# Side-chain preferences of a minibinder against a Rhodoblastus GFA family protein

An arginine on a loop of the target, a GFA family protein from Rhodoblastus, marked the site, set beside a patch of small hydrophobic residues. A 93-residue minibinder covered this surface with its first two helices and the loop between them. All structures and binding changes described here were computed, and none was measured.

Target sequence: MTTTGGCLCGNIRYTLKAEPALTVVCHCTHCQKTSGSAFSTNLVIQRADIEFTGGEMAAYDDKADSGNTLKRSFCPKCGSSIMSESSGRPGAAVLKAGSLDDPSTVKPTMQIWTRSAQPWAKFAAEMVSMEKGR

Starting binder sequence: SERAKRLYRTRDFLIRVIVEGDEDDEPPSFETKEDAVKFGLALILQHKKDLTDDLKKTFKDQLKELAKKDLTKKELKEELKEIIKELFNKLAQ

Co-folded model of the target and the binder:
Amino acid sequence: MTTTGGCLCGNIRYTLKAEPALTVVCHCTHCQKTSGSAFSTNLVIQRADIEFTGGEMAAYDDKADSGNTLKRSFCPKCGSSIMSESSGRPGAAVLKAGSLDDPSTVKPTMQIWTRSAQPWAKFAAEMVSMEKGR
Amino acid sequence: SERAKRLYRTRDFLIRVIVEGDEDDEPPSFETKEDAVKFGLALILQHKKDLTDDLKKTFKDQLKELAKKDLTKKELKEELKEIIKELFNKLAQ
């Protein structure tokens, strides 16, 4: 099964060569702001398993509390958030599930930063919850 | 097999990136044995279609035993790495 995705306007396209190692809902305030939502749904995957085609993504270098840089990549034409990469975890990507062509197959198994979660955002009981990223 | 190769790649990726990786805001990380247990439970959910009930119970029991131990952070990471290796090695069989 081939999994594909991209930005809203079609400028950014990708194909995934593997299933994600972990599927995580992140409630941190940076994810809320960059997604324009109560949370982001994140696919933790090897960067080498994402094959991009089309145009070039723009990036914002977000500074984590640890001192690592979290490079947040997005479409410069339509603003769609695509993925992030941490300097502290080379070779890993966090792909934003909202950019998948068919996100209905996504099954989050974990949620993190629940201490920042909006009180109106509720999920199925099958997730493991972590109060913080730390 | 190709399935086994992919599972071994995932095993090695999780160990390198999640267990051994630096603390970060987006890929989950953990500093306590409580967080390590939660991460292990999330892996069970992530791969439940490939797990038998017996294997799920074995892995859950390993996580329960981990939670009882008084471990340094280094020892915790080593114990978790061995549990993840066993899980994925058995998934690949």

Each mutant was built from and compared with the reference, the best design up to that point.

## The connecting loop and helix 1

Modeling suggested that, upon E23R, the binder retained its affinity. This loop residue hydrogen-bonded to target Ser66 through its backbone, and arginine kept that bond while adding one to Asn68. Reliance on the backbone may explain why charge reversal was tolerated. The starting design remained the reference.

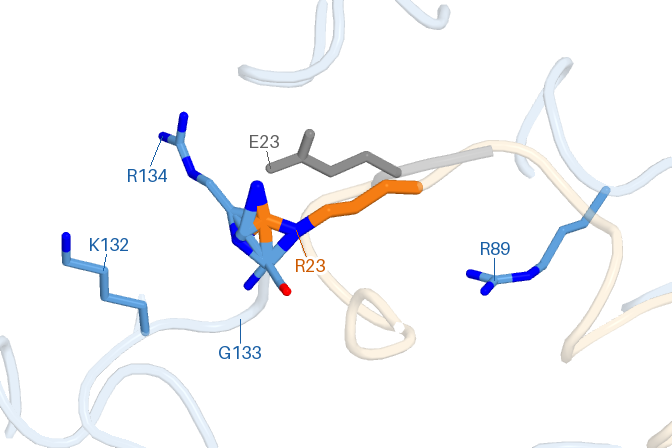
E23R, with the old side chain in gray, the new one in orange, and target Arg89, Lys132, Gly133 and Arg134 in blue. Here and below, any dashes link polar atoms that lie close in one sampled model; only those that persist from model to model count as bonds in the text.

With T10Y applied, binding was predicted to persist unchanged. In helix 1, threonine's contact with target Ala21 gave way to a hydrogen bond from tyrosine to the Glu19 backbone. The exchange appeared even and was not kept.

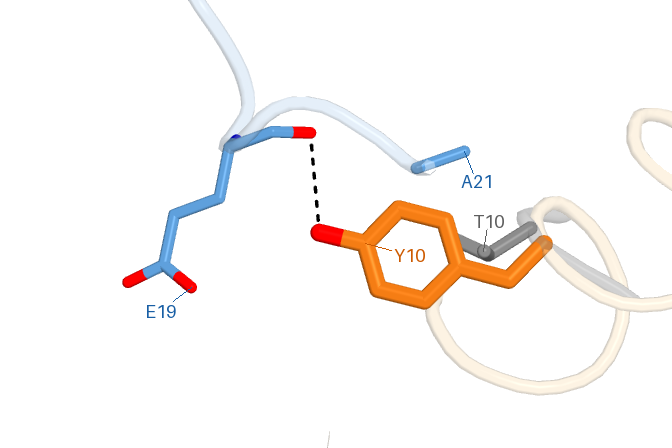
T10Y beside target Glu19 and Ala21.

E26Q was expected to leave affinity intact. The loop glutamate formed salt bridges with target Arg72 and Lys96. Glutamine lost these and the Cys31 contact, but still touched Leu70, hydrogen-bonded to Ser84 and added a backbone bond to Arg89. The charge seemed dispensable, although the reference kept Glu26.

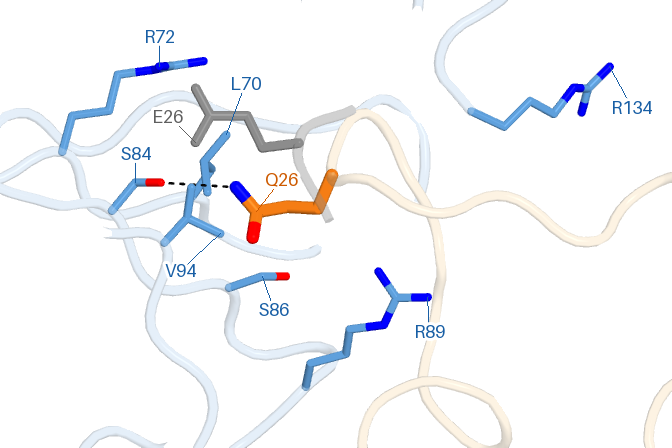
E26Q among target Leu70, Arg72, Ser84 and Arg89.

## Helix 2 and the end of the loop

In the F30I/A42Y mutant, the modeled interaction was strengthened. Loop position 30 made no steady target contact with either side chain. In helix 2, Ala42 had rested against target Met110 and Val128, whereas tyrosine reached Leu22, Thr109 and Met110 and hydrogen-bonded to the Thr23 backbone. Neither mutation could be credited alone, and both entered the reference.

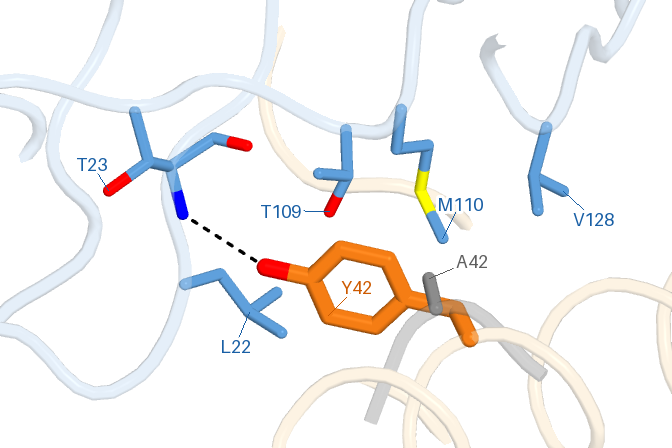
A42Y with target Leu22, Thr23, Thr109, Met110 and Val128.

The P27Y mutant's predicted affinity was higher than that of the reference. Tyrosine preserved the loop proline's contacts with target Arg89 and Val94 and extended to Val44. Fuller coverage of these strand valines probably outweighed the loss of a backbone hydrogen bond between binder Pro28 and target Arg89. Tyr27 was carried forward.

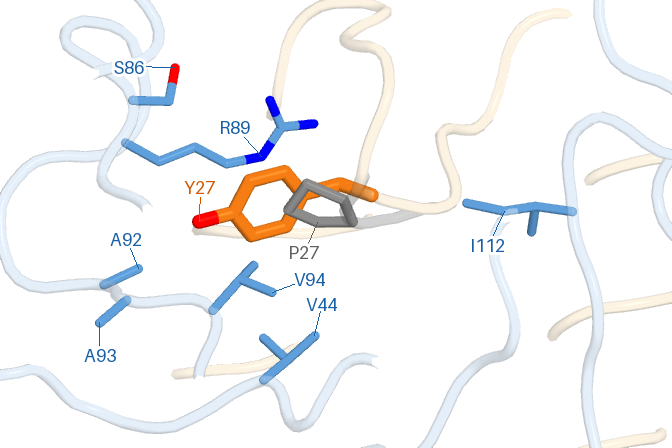
P27Y with target Val44, Arg89 and Val94.

D35F, compared with the reference, produced looser computed binding and was discarded. The helix 2 aspartate touched target Met130, and phenylalanine reached Met110 and Val128 as well. Elsewhere, binder Pro28 lost target Met130, and binder Asp25 shifted from near target Asp62 toward Asp65. These contacts did not clearly explain the decline.

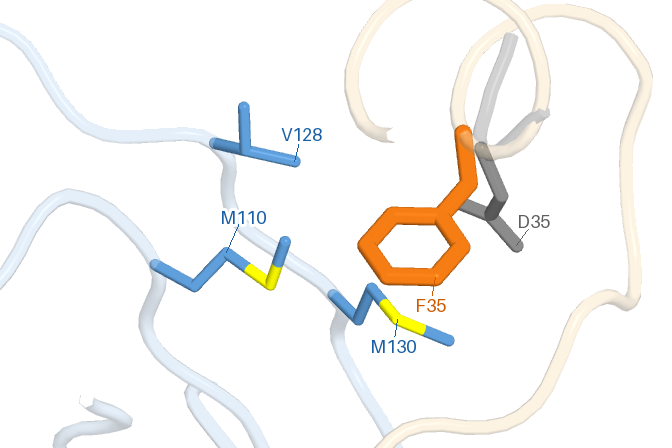
D35F near target Met110, Val128 and Met130, with the old binder laid onto the new pose.

## The acidic stretch of the loop

Modeling indicated that the binder kept its affinity upon E26L. Leucine lay against target Leu70, Ser84 and Val94 without glutamate's salt bridges or hydrogen bond. As with glutamine, the result suggested that occupying this site mattered more than charge, perhaps because burying a carboxylate costs much of what its salt bridges return. The reference was unchanged.

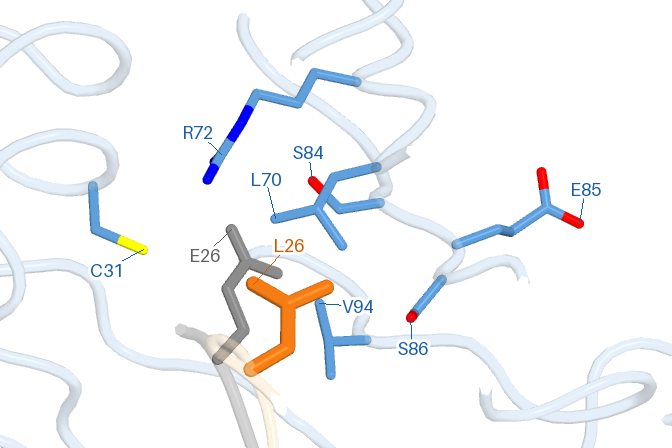
E26L among target Leu70, Arg72, Ser84 and Val94.

When D24E/E34M was applied, binding was predicted to hold steady. The longer acid at loop position 24 kept the hydrogen bond to target Ser86 and the salt bridge with Arg89, losing the bond to Ser66. Position 34 in helix 2 had no lasting target contact before or after. Neither mutation was adopted.

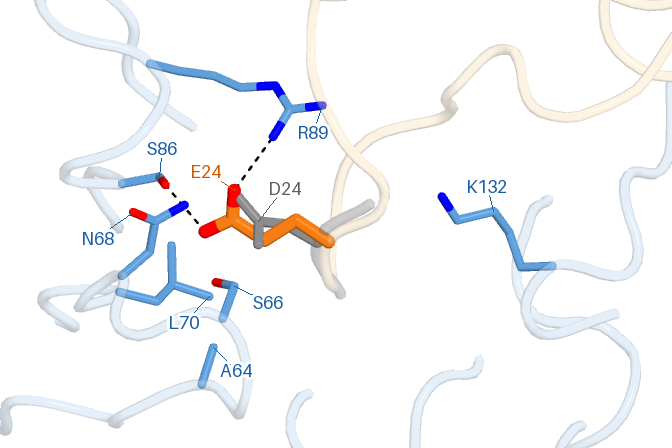
D24E with target Ser66, Ser86 and Arg89.

## The contact faces of the helices

F13N/K38H was expected to lower affinity and was dropped. Phe13 in helix 1 had spanned target Ala21, Val44, Ile45, Gln46 and Ala92, of which the small, polar asparagine touched only Gln46. In helix 2, histidine kept lysine's hydrogen bond to the target Ser129 backbone but leaned on Val128 instead of Ser129 and Met130. Uncovering the hydrophobic patch was the likelier cause, although the mutations were not tested separately.

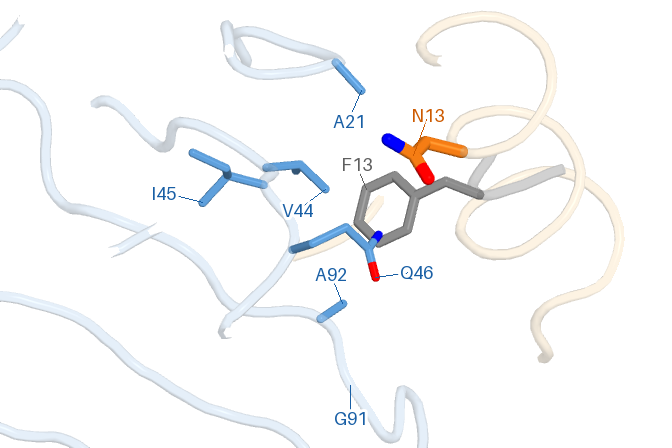
F13N with target Ala21, Val44, Ile45, Gln46 and Ala92.

## The loop beside target Trp113

In the D25G mutant, the modeled interaction was preserved. Glycine kept the backbone hydrogen bond to target Trp113, while giving up both contact with Cys28 and an approach to the like-charged Asp62. Those effects may have cancelled, and Asp25 stayed in the reference.

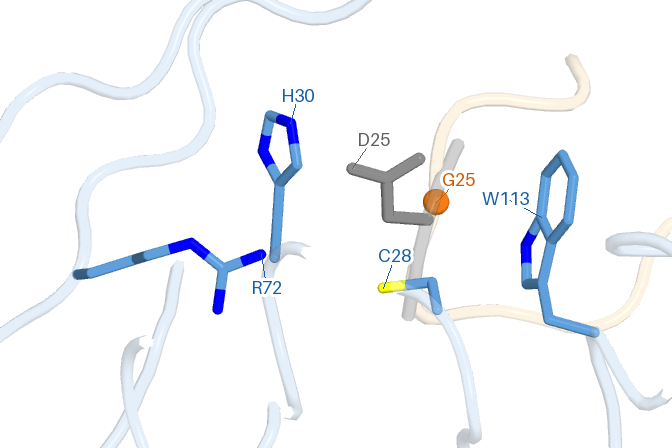
D25G near target Cys28, His30 and Trp113.

The D24S/D25W mutant's predicted affinity was about the same as the reference's. Tryptophan spread across target His30, Asp62, Lys63, Ala64 and Leu70 and retained the Trp113 backbone bond. Serine, however, abandoned aspartate's bonds to target Ser66, Ser86 and Arg89 for the Gly133 backbone. One change may have offset the other, and the pair was not kept.

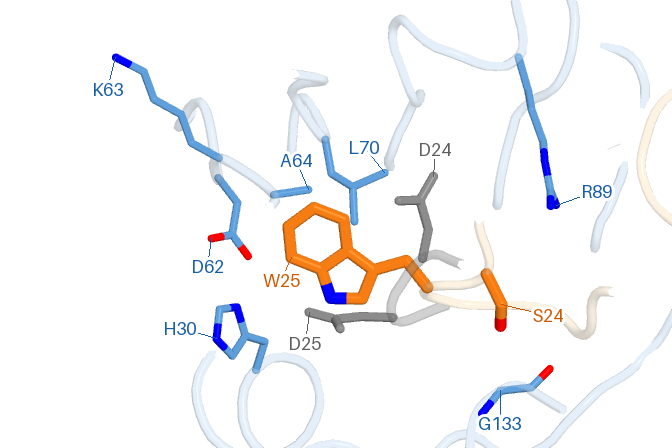
D24S/D25W with target His30, Asp62, Leu70, Arg89 and Gly133.

D25H gave computed binding equivalent to that of the reference and was also set aside. Histidine lay against target Cys28, His30 and Trp113, avoiding the repulsion from Asp62 but losing the backbone hydrogen bond. Position 25 thus seemed to accept very different side chains.

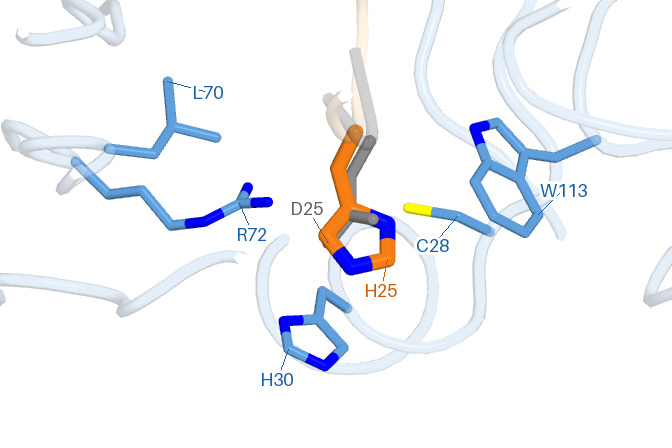
D25H beside target Cys28, His30 and Trp113.

## The helices and the interface rim

Modeling suggested that, upon Y42A, the binder gained affinity, and this mutant became the reference. The restored alanine touched target Met110 and Val128 but not Leu22 or Thr109, while binder Phe39 regained its contact with target Leu22. A small residue may have let helix 2 settle more closely. The earlier F30I/A42Y gain might therefore have come from Ile30, although the arrival of Tyr27 in between left this uncertain.

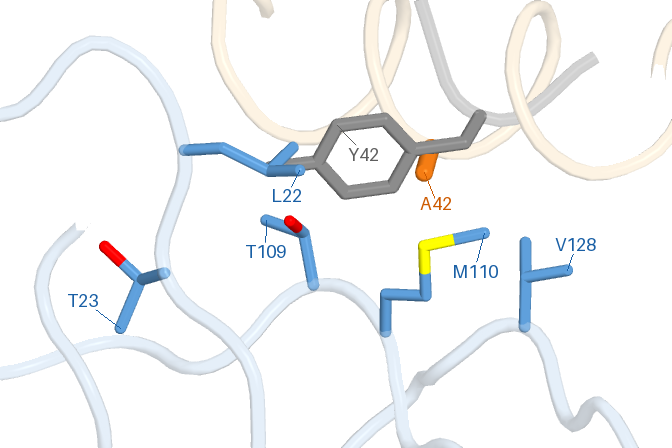
Y42A with target Leu22, Thr109, Met110 and Val128.

With V17T applied, binding was predicted to remain about the same. Threonine, similar to valine in shape but more polar, kept this helix 1 position against target Arg89 with its backbone hydrogen bond intact. It lost target Ala92 at little apparent cost, and Val17 was retained.

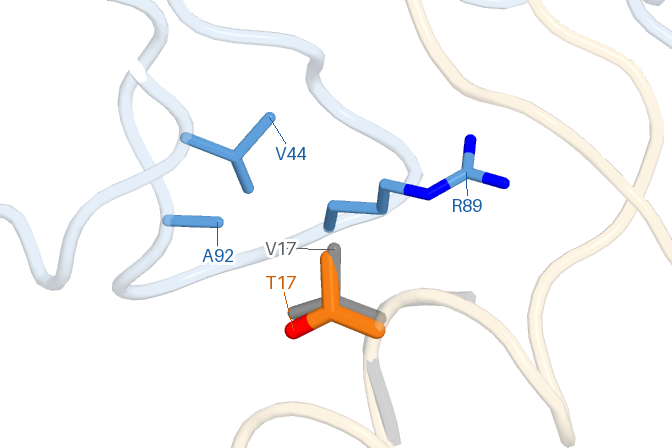
V17T near target Val44, Arg89 and Ala92.

R9N/E23I was expected to leave affinity intact. In helix 1, asparagine still hydrogen-bonded to target Gln46 but lacked arginine's salt bridge with Asp49. Loop position 23 only grazed the target with either side chain. Neither charge appeared essential, and the reference stood.

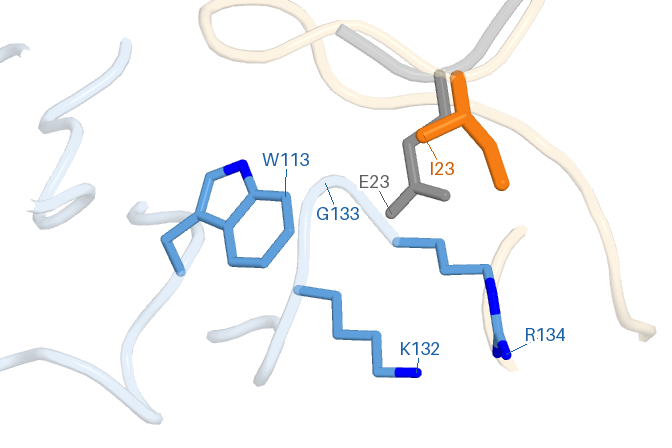
E23I near target Trp113, Lys132, Gly133 and Arg134.

In the E2K/L91A mutant, the modeled interaction was strengthened, and both mutations were kept. Neither position, in helices 1 and 4 respectively, had steady target contact before or after. Binder His47 newly touched target Ala21 and hydrogen-bonded to its backbone, but the contacts did not reveal how either mutation contributed.

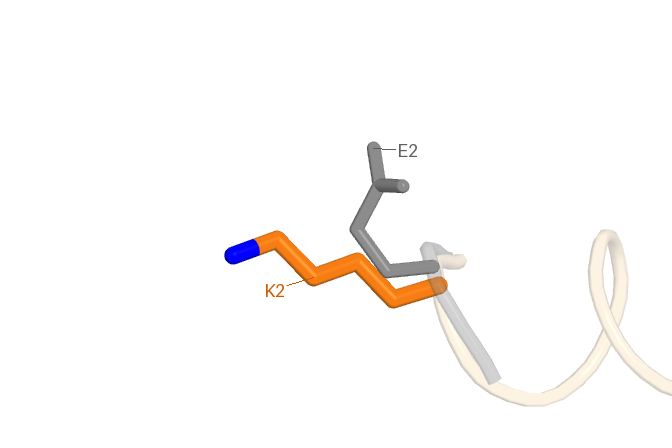
E2K, with no target residue close enough to be drawn.

L41V, compared with the reference, produced equivalent computed binding. Leucine in helix 2 had only brushed target Val128, whereas valine rested against it, and binder Asp24 gained a hydrogen bond to target Asn68. These adjustments seemed too minor to matter, and the mutation was not adopted.

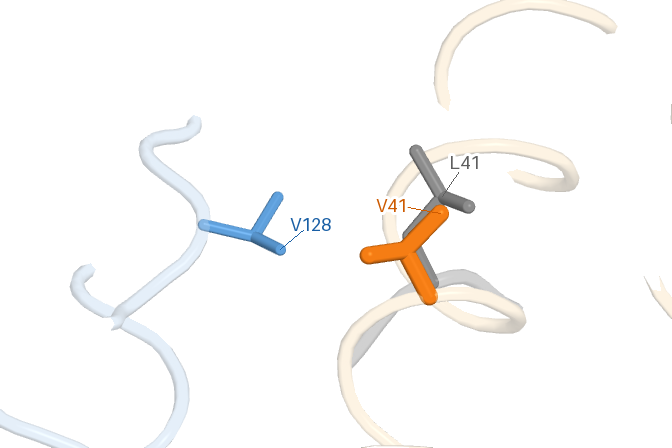
L41V beside target Val128.

## The interface as a whole

The best design carried E2K/P27Y/F30I/L91A, with position 42 back at alanine. Its predicted binding was far better than that of the starting design, and its interface was modeled with confidence.

Final binder sequence: SKRAKRLYRTRDFLIRVIVEGDEDDEYPSIETKEDAVKFGLALILQHKKDLTDDLKKTFKDQLKELAKKDLTKKELKEELKEIIKELFNKAAQ

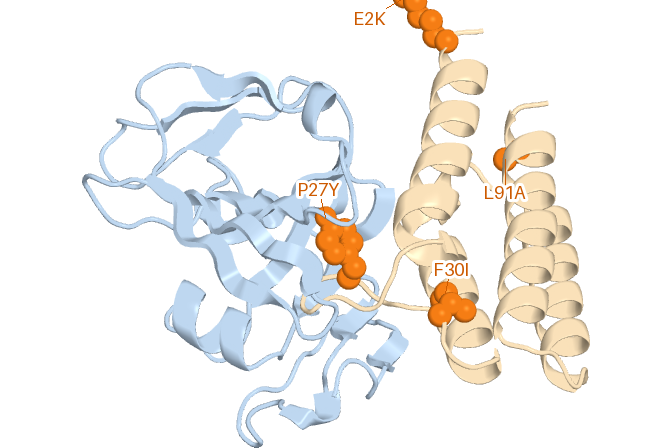
The final complex, with the target in pale blue, the binder in pale orange and side chains that differ from the start as orange spheres.

The predictions favored aromatic side chains over the hydrophobic patch around target Val44: binder Tyr27 against Arg89 and Val94 and, on the evidence of a double mutant, binder Phe13 against Ala21 and Ala92. Along helix 2 they favored a small Ala42 facing target Met110 and Val128. Nearby, binder Phe39 covered target Leu22, and binder Lys38 and Gln46 supplied hydrogen bonds to target strands, although none of these three was varied alone.

In the loop, the favored design held an acid at position 24 against target Ser86 and Arg89, while positions 23, 25 and 26 tolerated losing their charge. The changes to avoid were phenylalanine at 35, tyrosine at 42 once Tyr27 was present, and the F13N/K38H pair. Added bulk improved predicted binding at position 27, but elsewhere a wider reach across the target was no reliable guide.